# A minibinder interface with the flavin prenyltransferase UbiX

Target, archaeal UbiX (the sequence may cover only one domain): MGEVVIAITGASGAIYGKRLLEVLNEMSIATRLVVTESGELTLKHECNMTKEELSEMTNSTLEDQSNVGGKSASGSSKIDAVVICPCSGTTIGKLAAGIGDNLVTRSAIVAMKERRKLIIVPREAPYATIHLENMAKLSSMDTIVIPASPGFYNHPKSIDDLVDFVIARILDHIGYEHSIGKRWTGEEIN

Starting minibinder, 93 residues: GDKEIAKRFKKVAKTIASKKEPSKKELEEAKKELKEIVKEVFKAKNKEEFDILLVYSYVIIQDIEKGKKKQTKRDLKYLYEDAAGVEAKLAAQ

The site on UbiX comprised a loop bearing Tyr127, a helix carrying Leu132 through Ser140, a short strand leading to Pro147, and another helix presenting Arg169 and His173. In the starting design, binder helix 3 lay across the largely nonpolar surface formed by Tyr127, Leu132, Met135, Val145 and Pro147, while binder helix 4 faced Arg169 and His173. All structures and all gains or losses in binding were computed, and none was checked by experiment.

Each variant was made from, and compared with, the working design, meaning the best design up to that point.

## The middle of the interface and its flanking salt bridges

The first variant carried V59T, at a helix 3 valine that rested against target Ser139 and Val145. It came out far behind in the prediction, and the binder could not be placed on the target with confidence. Threonine has nearly the shape of valine but exchanges a methyl group for a hydroxyl, so the likely cost was burying a polar group without a good partner.

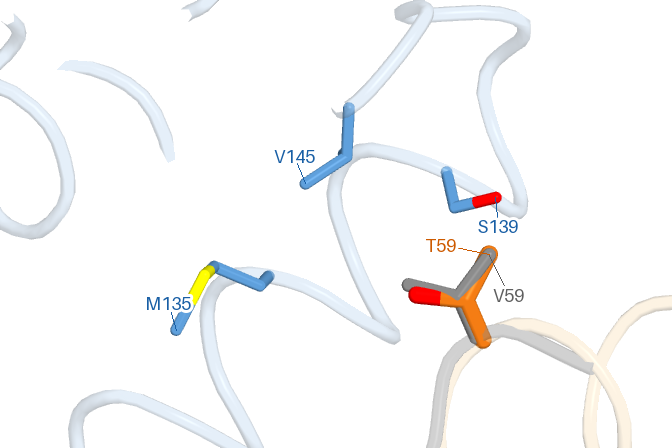
V59T is laid onto the earlier design's pose, with the old side chain in gray, the new one in orange, and target Met135, Ser139 and Val145 in blue. In every panel, a dashed line is a polar contact in that particular model; the description keeps to bonds found in a majority of the models.

Y58S and V59M together changed the same valine and its neighbor Tyr58, which lay against target Leu132 and Glu133. The prediction put this pair far behind, again without a reliable binding geometry. Serine would leave much of Leu132 uncovered, and the longer methionine might fit poorly where valine sat, but their effects could not be separated.

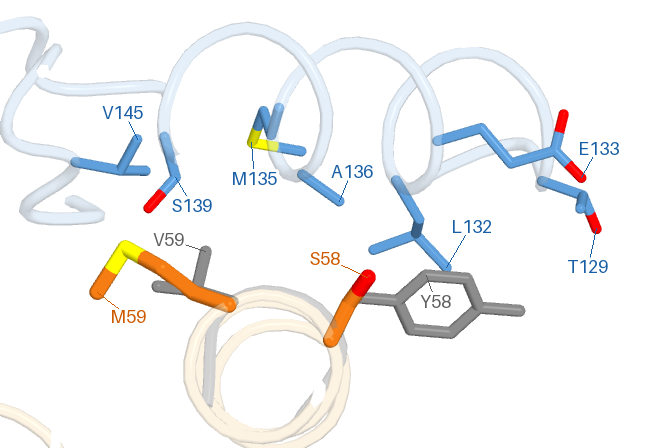
Y58S and V59M are overlaid on the earlier pose, near target Leu132, Glu133, Met135, Ser139 and Val145.

On helix 4, D82L replaced an aspartate that formed a salt bridge with target Arg169. This variant came out far behind in the prediction, and its placement was too uncertain to assign contacts. Leucine is close to aspartate in size but has no charge, which suggested that pairing with the arginine was an important job of this position.

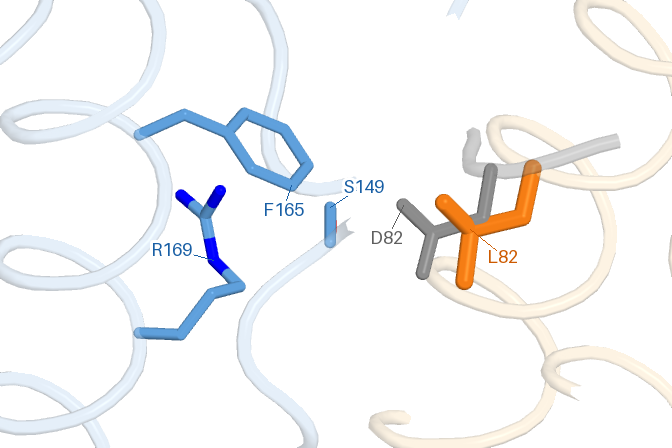
D82L is shown with target Ser149, Phe165 and Arg169.

K68H altered the binder loop between helices 3 and 4, where Lys68 made a salt bridge with target Asp142. In the prediction it came out behind. The histidine only grazed target Ser139, Ser140 and Asp142. Being shorter than lysine and mostly uncharged at neutral pH, it probably could not sustain the ion pair.

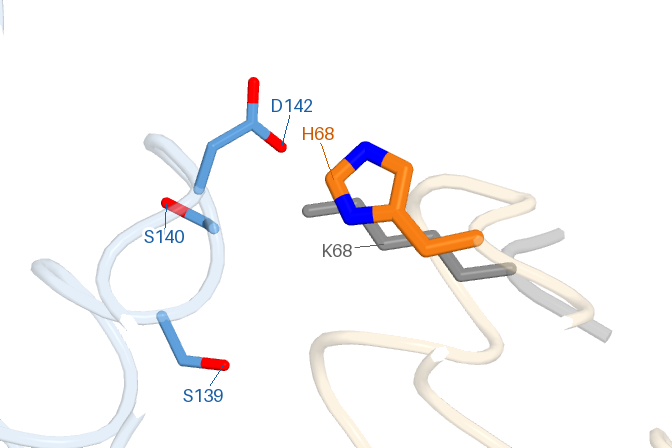
K68H is shown beside target Ser139, Ser140 and Asp142.

V59W put tryptophan in place of the valine that met target Ser139 and Val145. The variant fell far behind in the prediction and gave no dependable model of the complex. The indole ring was probably too bulky to let helix 3 settle against the target. Taken with the threonine and methionine variants, this pointed to a snug space suited to a compact nonpolar side chain. The starting sequence remained the working design.

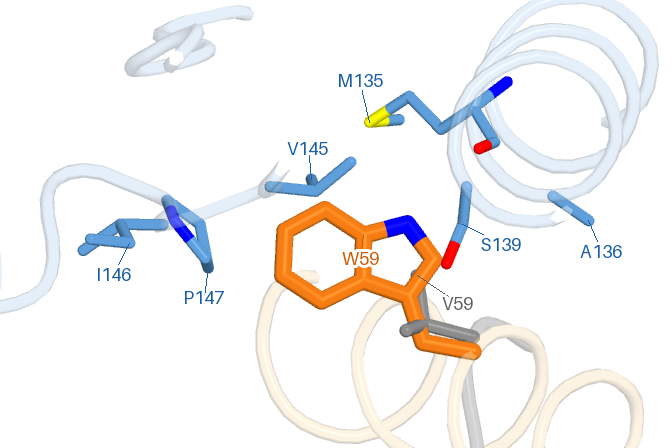
V59W is superimposed on the earlier pose, among target Met135, Ala136, Ser139, Val145 and Pro147.

## Along the target's helices and strand

Q62V replaced a helix 3 glutamine that leaned on target Ala136 and Ser140. It came out ahead in the prediction and became the working design. Valine touched the same residues, so no new partner accounted for the gain. A short nonpolar side chain may simply have suited the methyl group of Ala136 better than a flexible, polar one.

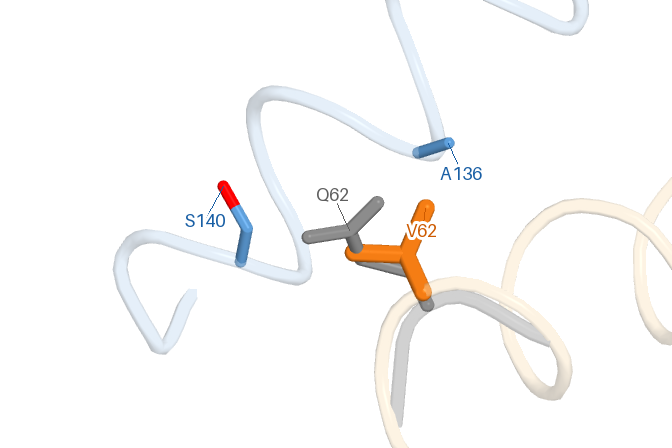
Q62V is shown opposite target Ala136 and Ser140.

The next variant combined D63P in helix 3 with A88E in helix 4. Asp63 had formed a hydrogen bond with target Ser139, whereas Ala88 had no consistent contact. The pair came out far behind in the prediction. Pro63 only brushed Ser139, and Glu88 scarcely reached target Tyr153. Binder Val59 gained a backbone hydrogen bond to Ser139, but Val62 lost contact with target Ala136. Proline was the likelier culprit, since it removed the side-chain hydrogen bond and tends to distort helices, although it was not tested alone.

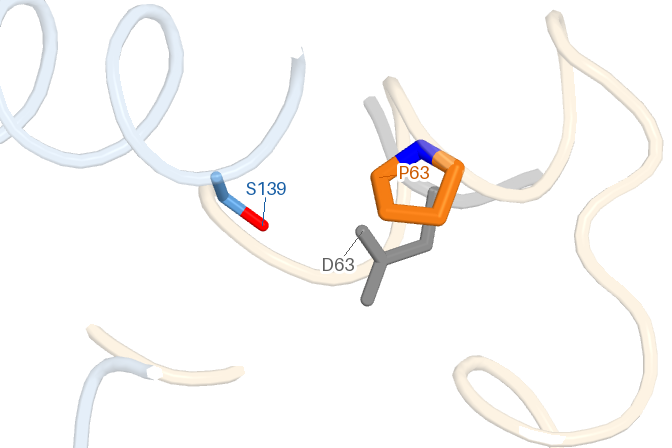
D63P is shown next to target Ser139.

D75Y changed a helix 4 aspartate that had no lasting contact with the target. The prediction placed this variant ahead, and it was carried forward. Tyr75 formed a hydrogen bond with the backbone of target Val145, and binder Lys68 gained one with the backbone of target Ser139. The longer tyrosine apparently spanned a gap that aspartate could not, reaching an available backbone group on the target's strand.

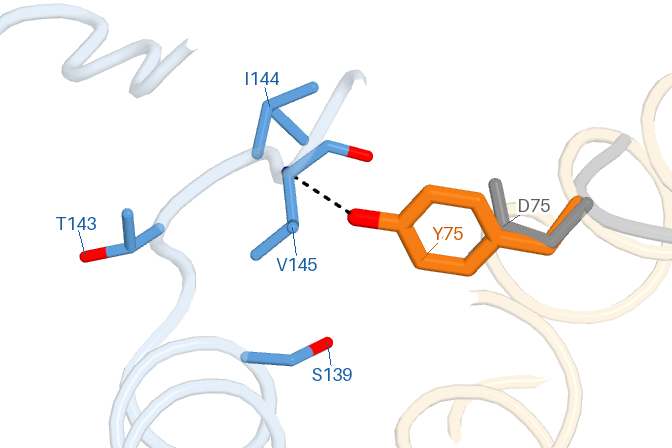
D75Y is shown with target Ser139, Thr143, Ile144 and Val145.

I52V and V62A each shortened a helix 3 side chain. Ile52 had sat against target Pro147 and Ser149, and Val62 against Ala136 and Ser140. Together they came out ahead in the prediction, and both entered the working design. Val52 kept the same partners, while Ala62 retained only Ala136. Elsewhere on the binder, Tyr58 gained contact with Ala136, Gln71 met target Ile144 and hydrogen-bonded to His173, and Lys68 gave up its contacts with Ser140. The smaller side chains may have let the binder seat itself a little differently, but neither replacement could be credited individually.

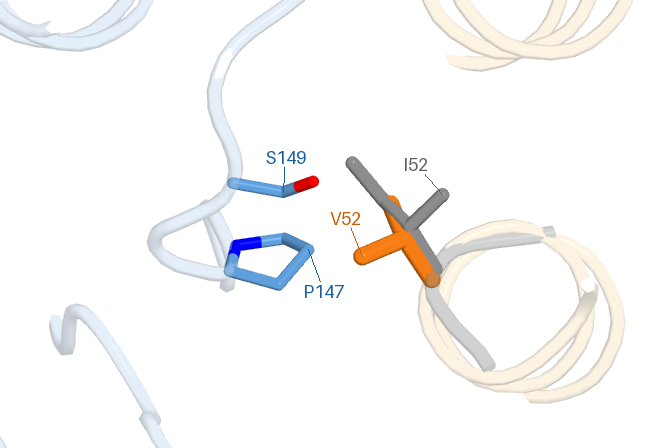
I52V is shown against target Pro147 and Ser149.

Y58V and Y78D exchanged two binder tyrosines. Tyr58 had covered target Leu132, Glu133 and Ala136. Tyr78, on helix 4, had lain against target Ile146, Arg169 and His173, with hydrogen bonds to Arg169 and His173. The variant came out behind in the prediction. Val58 reached only Leu132, and Asp78 formed a salt bridge with Arg169 and hydrogen-bonded to His173 but no longer touched Ile146. Binder Tyr75 gained contact with His173, while Val55 lost target Leu132 and Gln71 lost target Ile144. The added ion pair seemingly did not repay the lost packing, though the share of each tyrosine was unresolved.

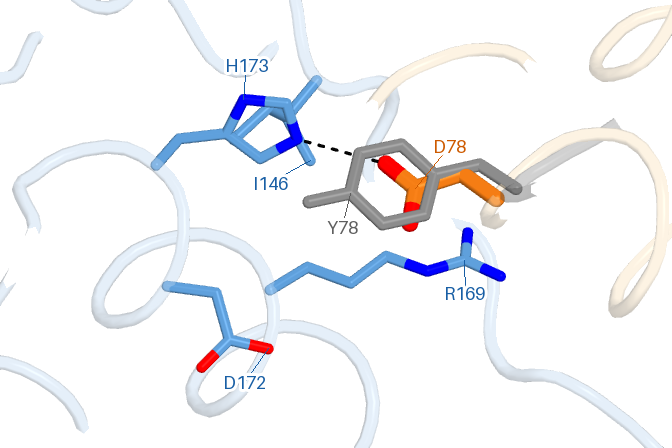
Y78D is shown among target Ile146, Arg169, Asp172 and His173.

A62Y placed an aromatic ring where the binder's alanine touched target Ala136. It finished behind the working design in the prediction. Tyr62 still met Ala136 but added no partner, while binder Arg74 lost its hydrogen bond to the backbone of target Asp172 and Tyr78 lost contact with target Ile146. The ring may have shifted the binder enough to loosen helix 4. A preference for a small side chain would fit all the residues tried at position 62.

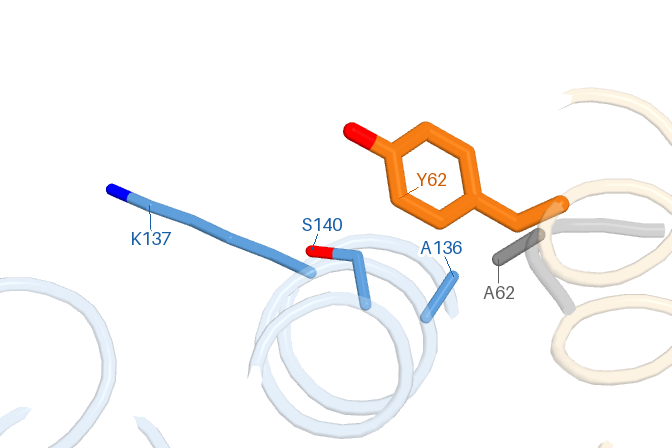
A62Y is shown facing target Ala136, Lys137 and Ser140.

## The rim of the interface

R74Q replaced the helix 4 arginine that hydrogen-bonded to the backbone of target Asp172 and rested on His173. The variant came out about level in the prediction and was not kept. Gln74 made only glancing contact with His173, so the arginine's interactions appeared to contribute little, perhaps because water competes well for hydrogen bonds at an interface edge.

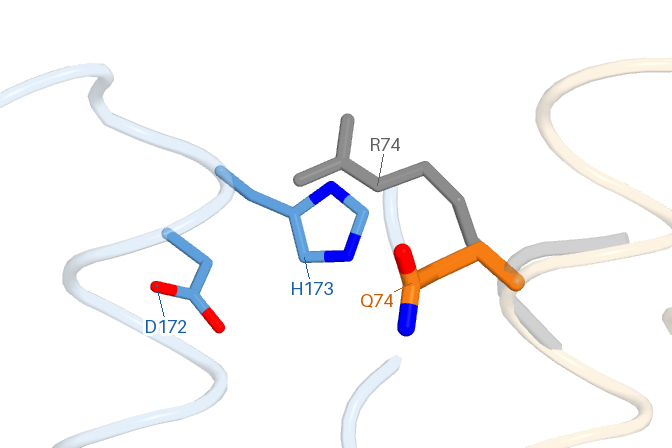
R74Q is shown beside target Asp172 and His173.

K47R and L76F were introduced together. Lys47, in helix 3, had lightly touched target Tyr127, and Leu76, in helix 4, had no regular target partner. The prediction was essentially unchanged, and the working design stayed as it was. Arg47 formed a hydrogen bond with the Tyr127 backbone, Phe76 found no stable contact, and binder Lys77 lost its contact with target Ile189. The gain and loss may have offset each other, or both may have been minor.

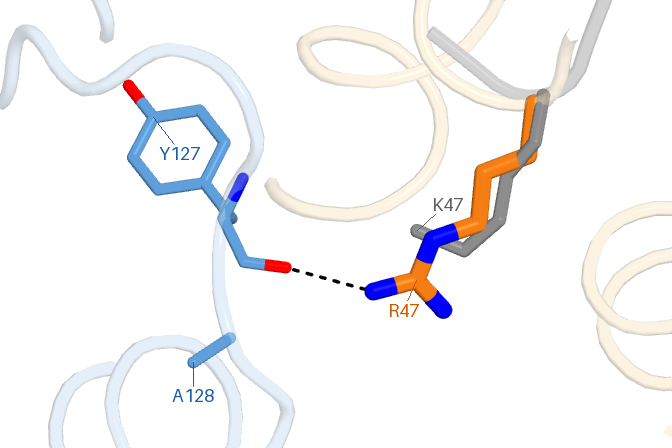
K47R is shown near target Tyr127 and Ala128.

F42E and R74D added two acidic residues. Phe42, in helix 2, had just reached target Thr129, while Arg74 had engaged Asp172 and His173. This variant ran about even in the prediction and was not adopted. Glu42 had no persistent contact, and Asp74 lay against His173. Binder Gln71 traded its hydrogen bond to His173 for bonds to target Ser139, against which Asp63 now packed. Binder Lys68 lost its bond to Ser139, and Tyr58 lost target Ala136. The polar contacts seemed able to rearrange at little net cost, even with the charge at position 74 reversed.

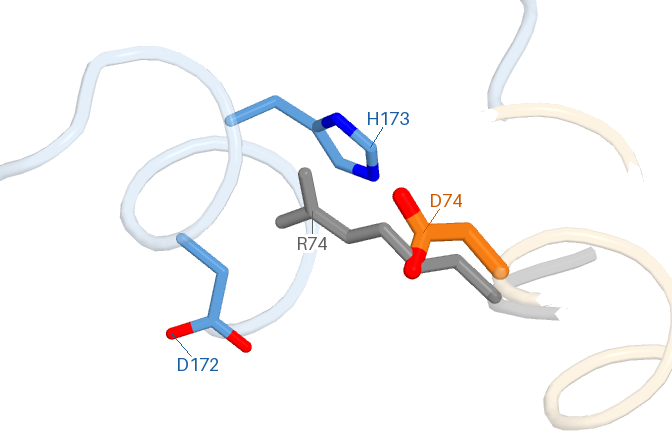
R74D is shown with target Asp172 and His173.

Q71K and R74T changed neighboring turns of helix 4, where Gln71 had contacted target Ile144 and His173, and Arg74 had contacted Asp172 and His173. The pair came out roughly level in the prediction and was not carried forward. Lys71 hydrogen-bonded to target Ser139 and to the backbones of Ser139 and Thr143, while Thr74 only skimmed His173. Binder Lys68 exchanged its Ser139 bond for contact with Ser140, and Tyr58 and Tyr78 lost target Ala136 and Ile146, respectively. The new bonds plausibly just balanced what was given up.

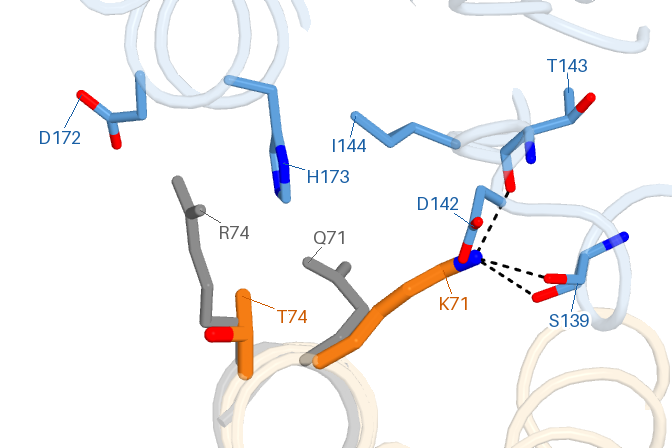
Q71K and R74T are shown with target Ser139, Thr143, Ile144, Asp172 and His173.

K66E reversed the charge of a helix 3 lysine that lay against target Ser140. It came out neither clearly ahead nor behind in the prediction, and the lysine was retained. Glu66 made the same contact, which suggested that charge mattered little here.

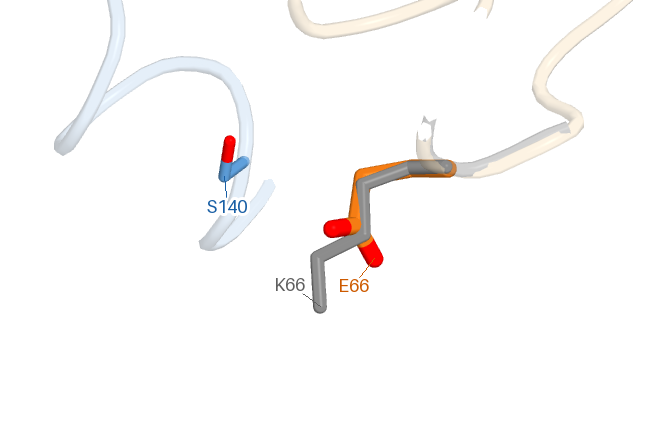
K66E is shown next to target Ser140.

## The interface as a whole

The best design carried I52V, Q62A (reached by way of valine) and D75Y, and it came out far ahead of the start in the prediction, with a confidently modelled interface.

Final sequence: GDKEIAKRFKKVAKTIASKKEPSKKELEEAKKELKEIVKEVFKAKNKEEFDVLLVYSYVIIADIEKGKKKQTKRYLKYLYEDAAGVEAKLAAQ

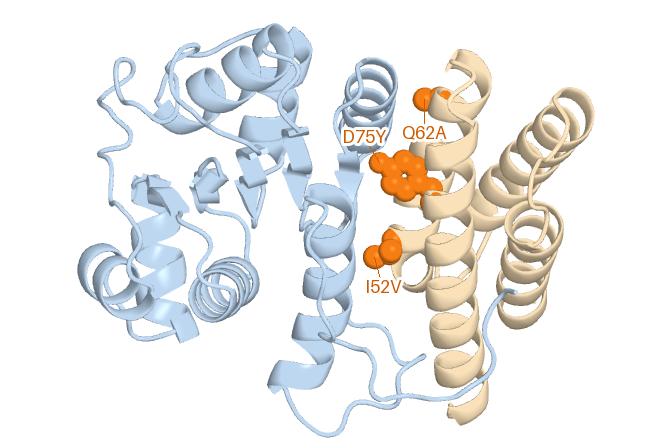
The final complex is shown with the target in pale blue, the binder in pale orange, and the side chains that differ from the start as orange spheres.

The predictions favored a close, mostly nonpolar fit along binder helix 3. Val52, Leu54, Val55 and Tyr58 covered the target surface around Leu132 and Pro147, and Val59 fitted against Met135, Ser139 and Val145. Position 59 called for a compact hydrophobic side chain, and position 62 for a small one opposite target Ala136.

Around that core, the predictions favored an acid at binder position 82 for target Arg169, a lysine at 68 for Asp142, and a tyrosine at 75 to reach the Val145 backbone. Keeping binder Tyr58, Asp63 and Tyr78 was also favored, though that evidence came only from paired replacements. Binder positions 66 and 74 tolerated change, as did 42, 47, 71 and 76 in the pairs tried, and new hydrogen bonds at the rim brought no clear predicted gain.

The changes to avoid, on these predictions, were polarity or bulk at 59, a large ring at 62, loss of the salt bridge at 68 or 82, and probably a proline within helix 3.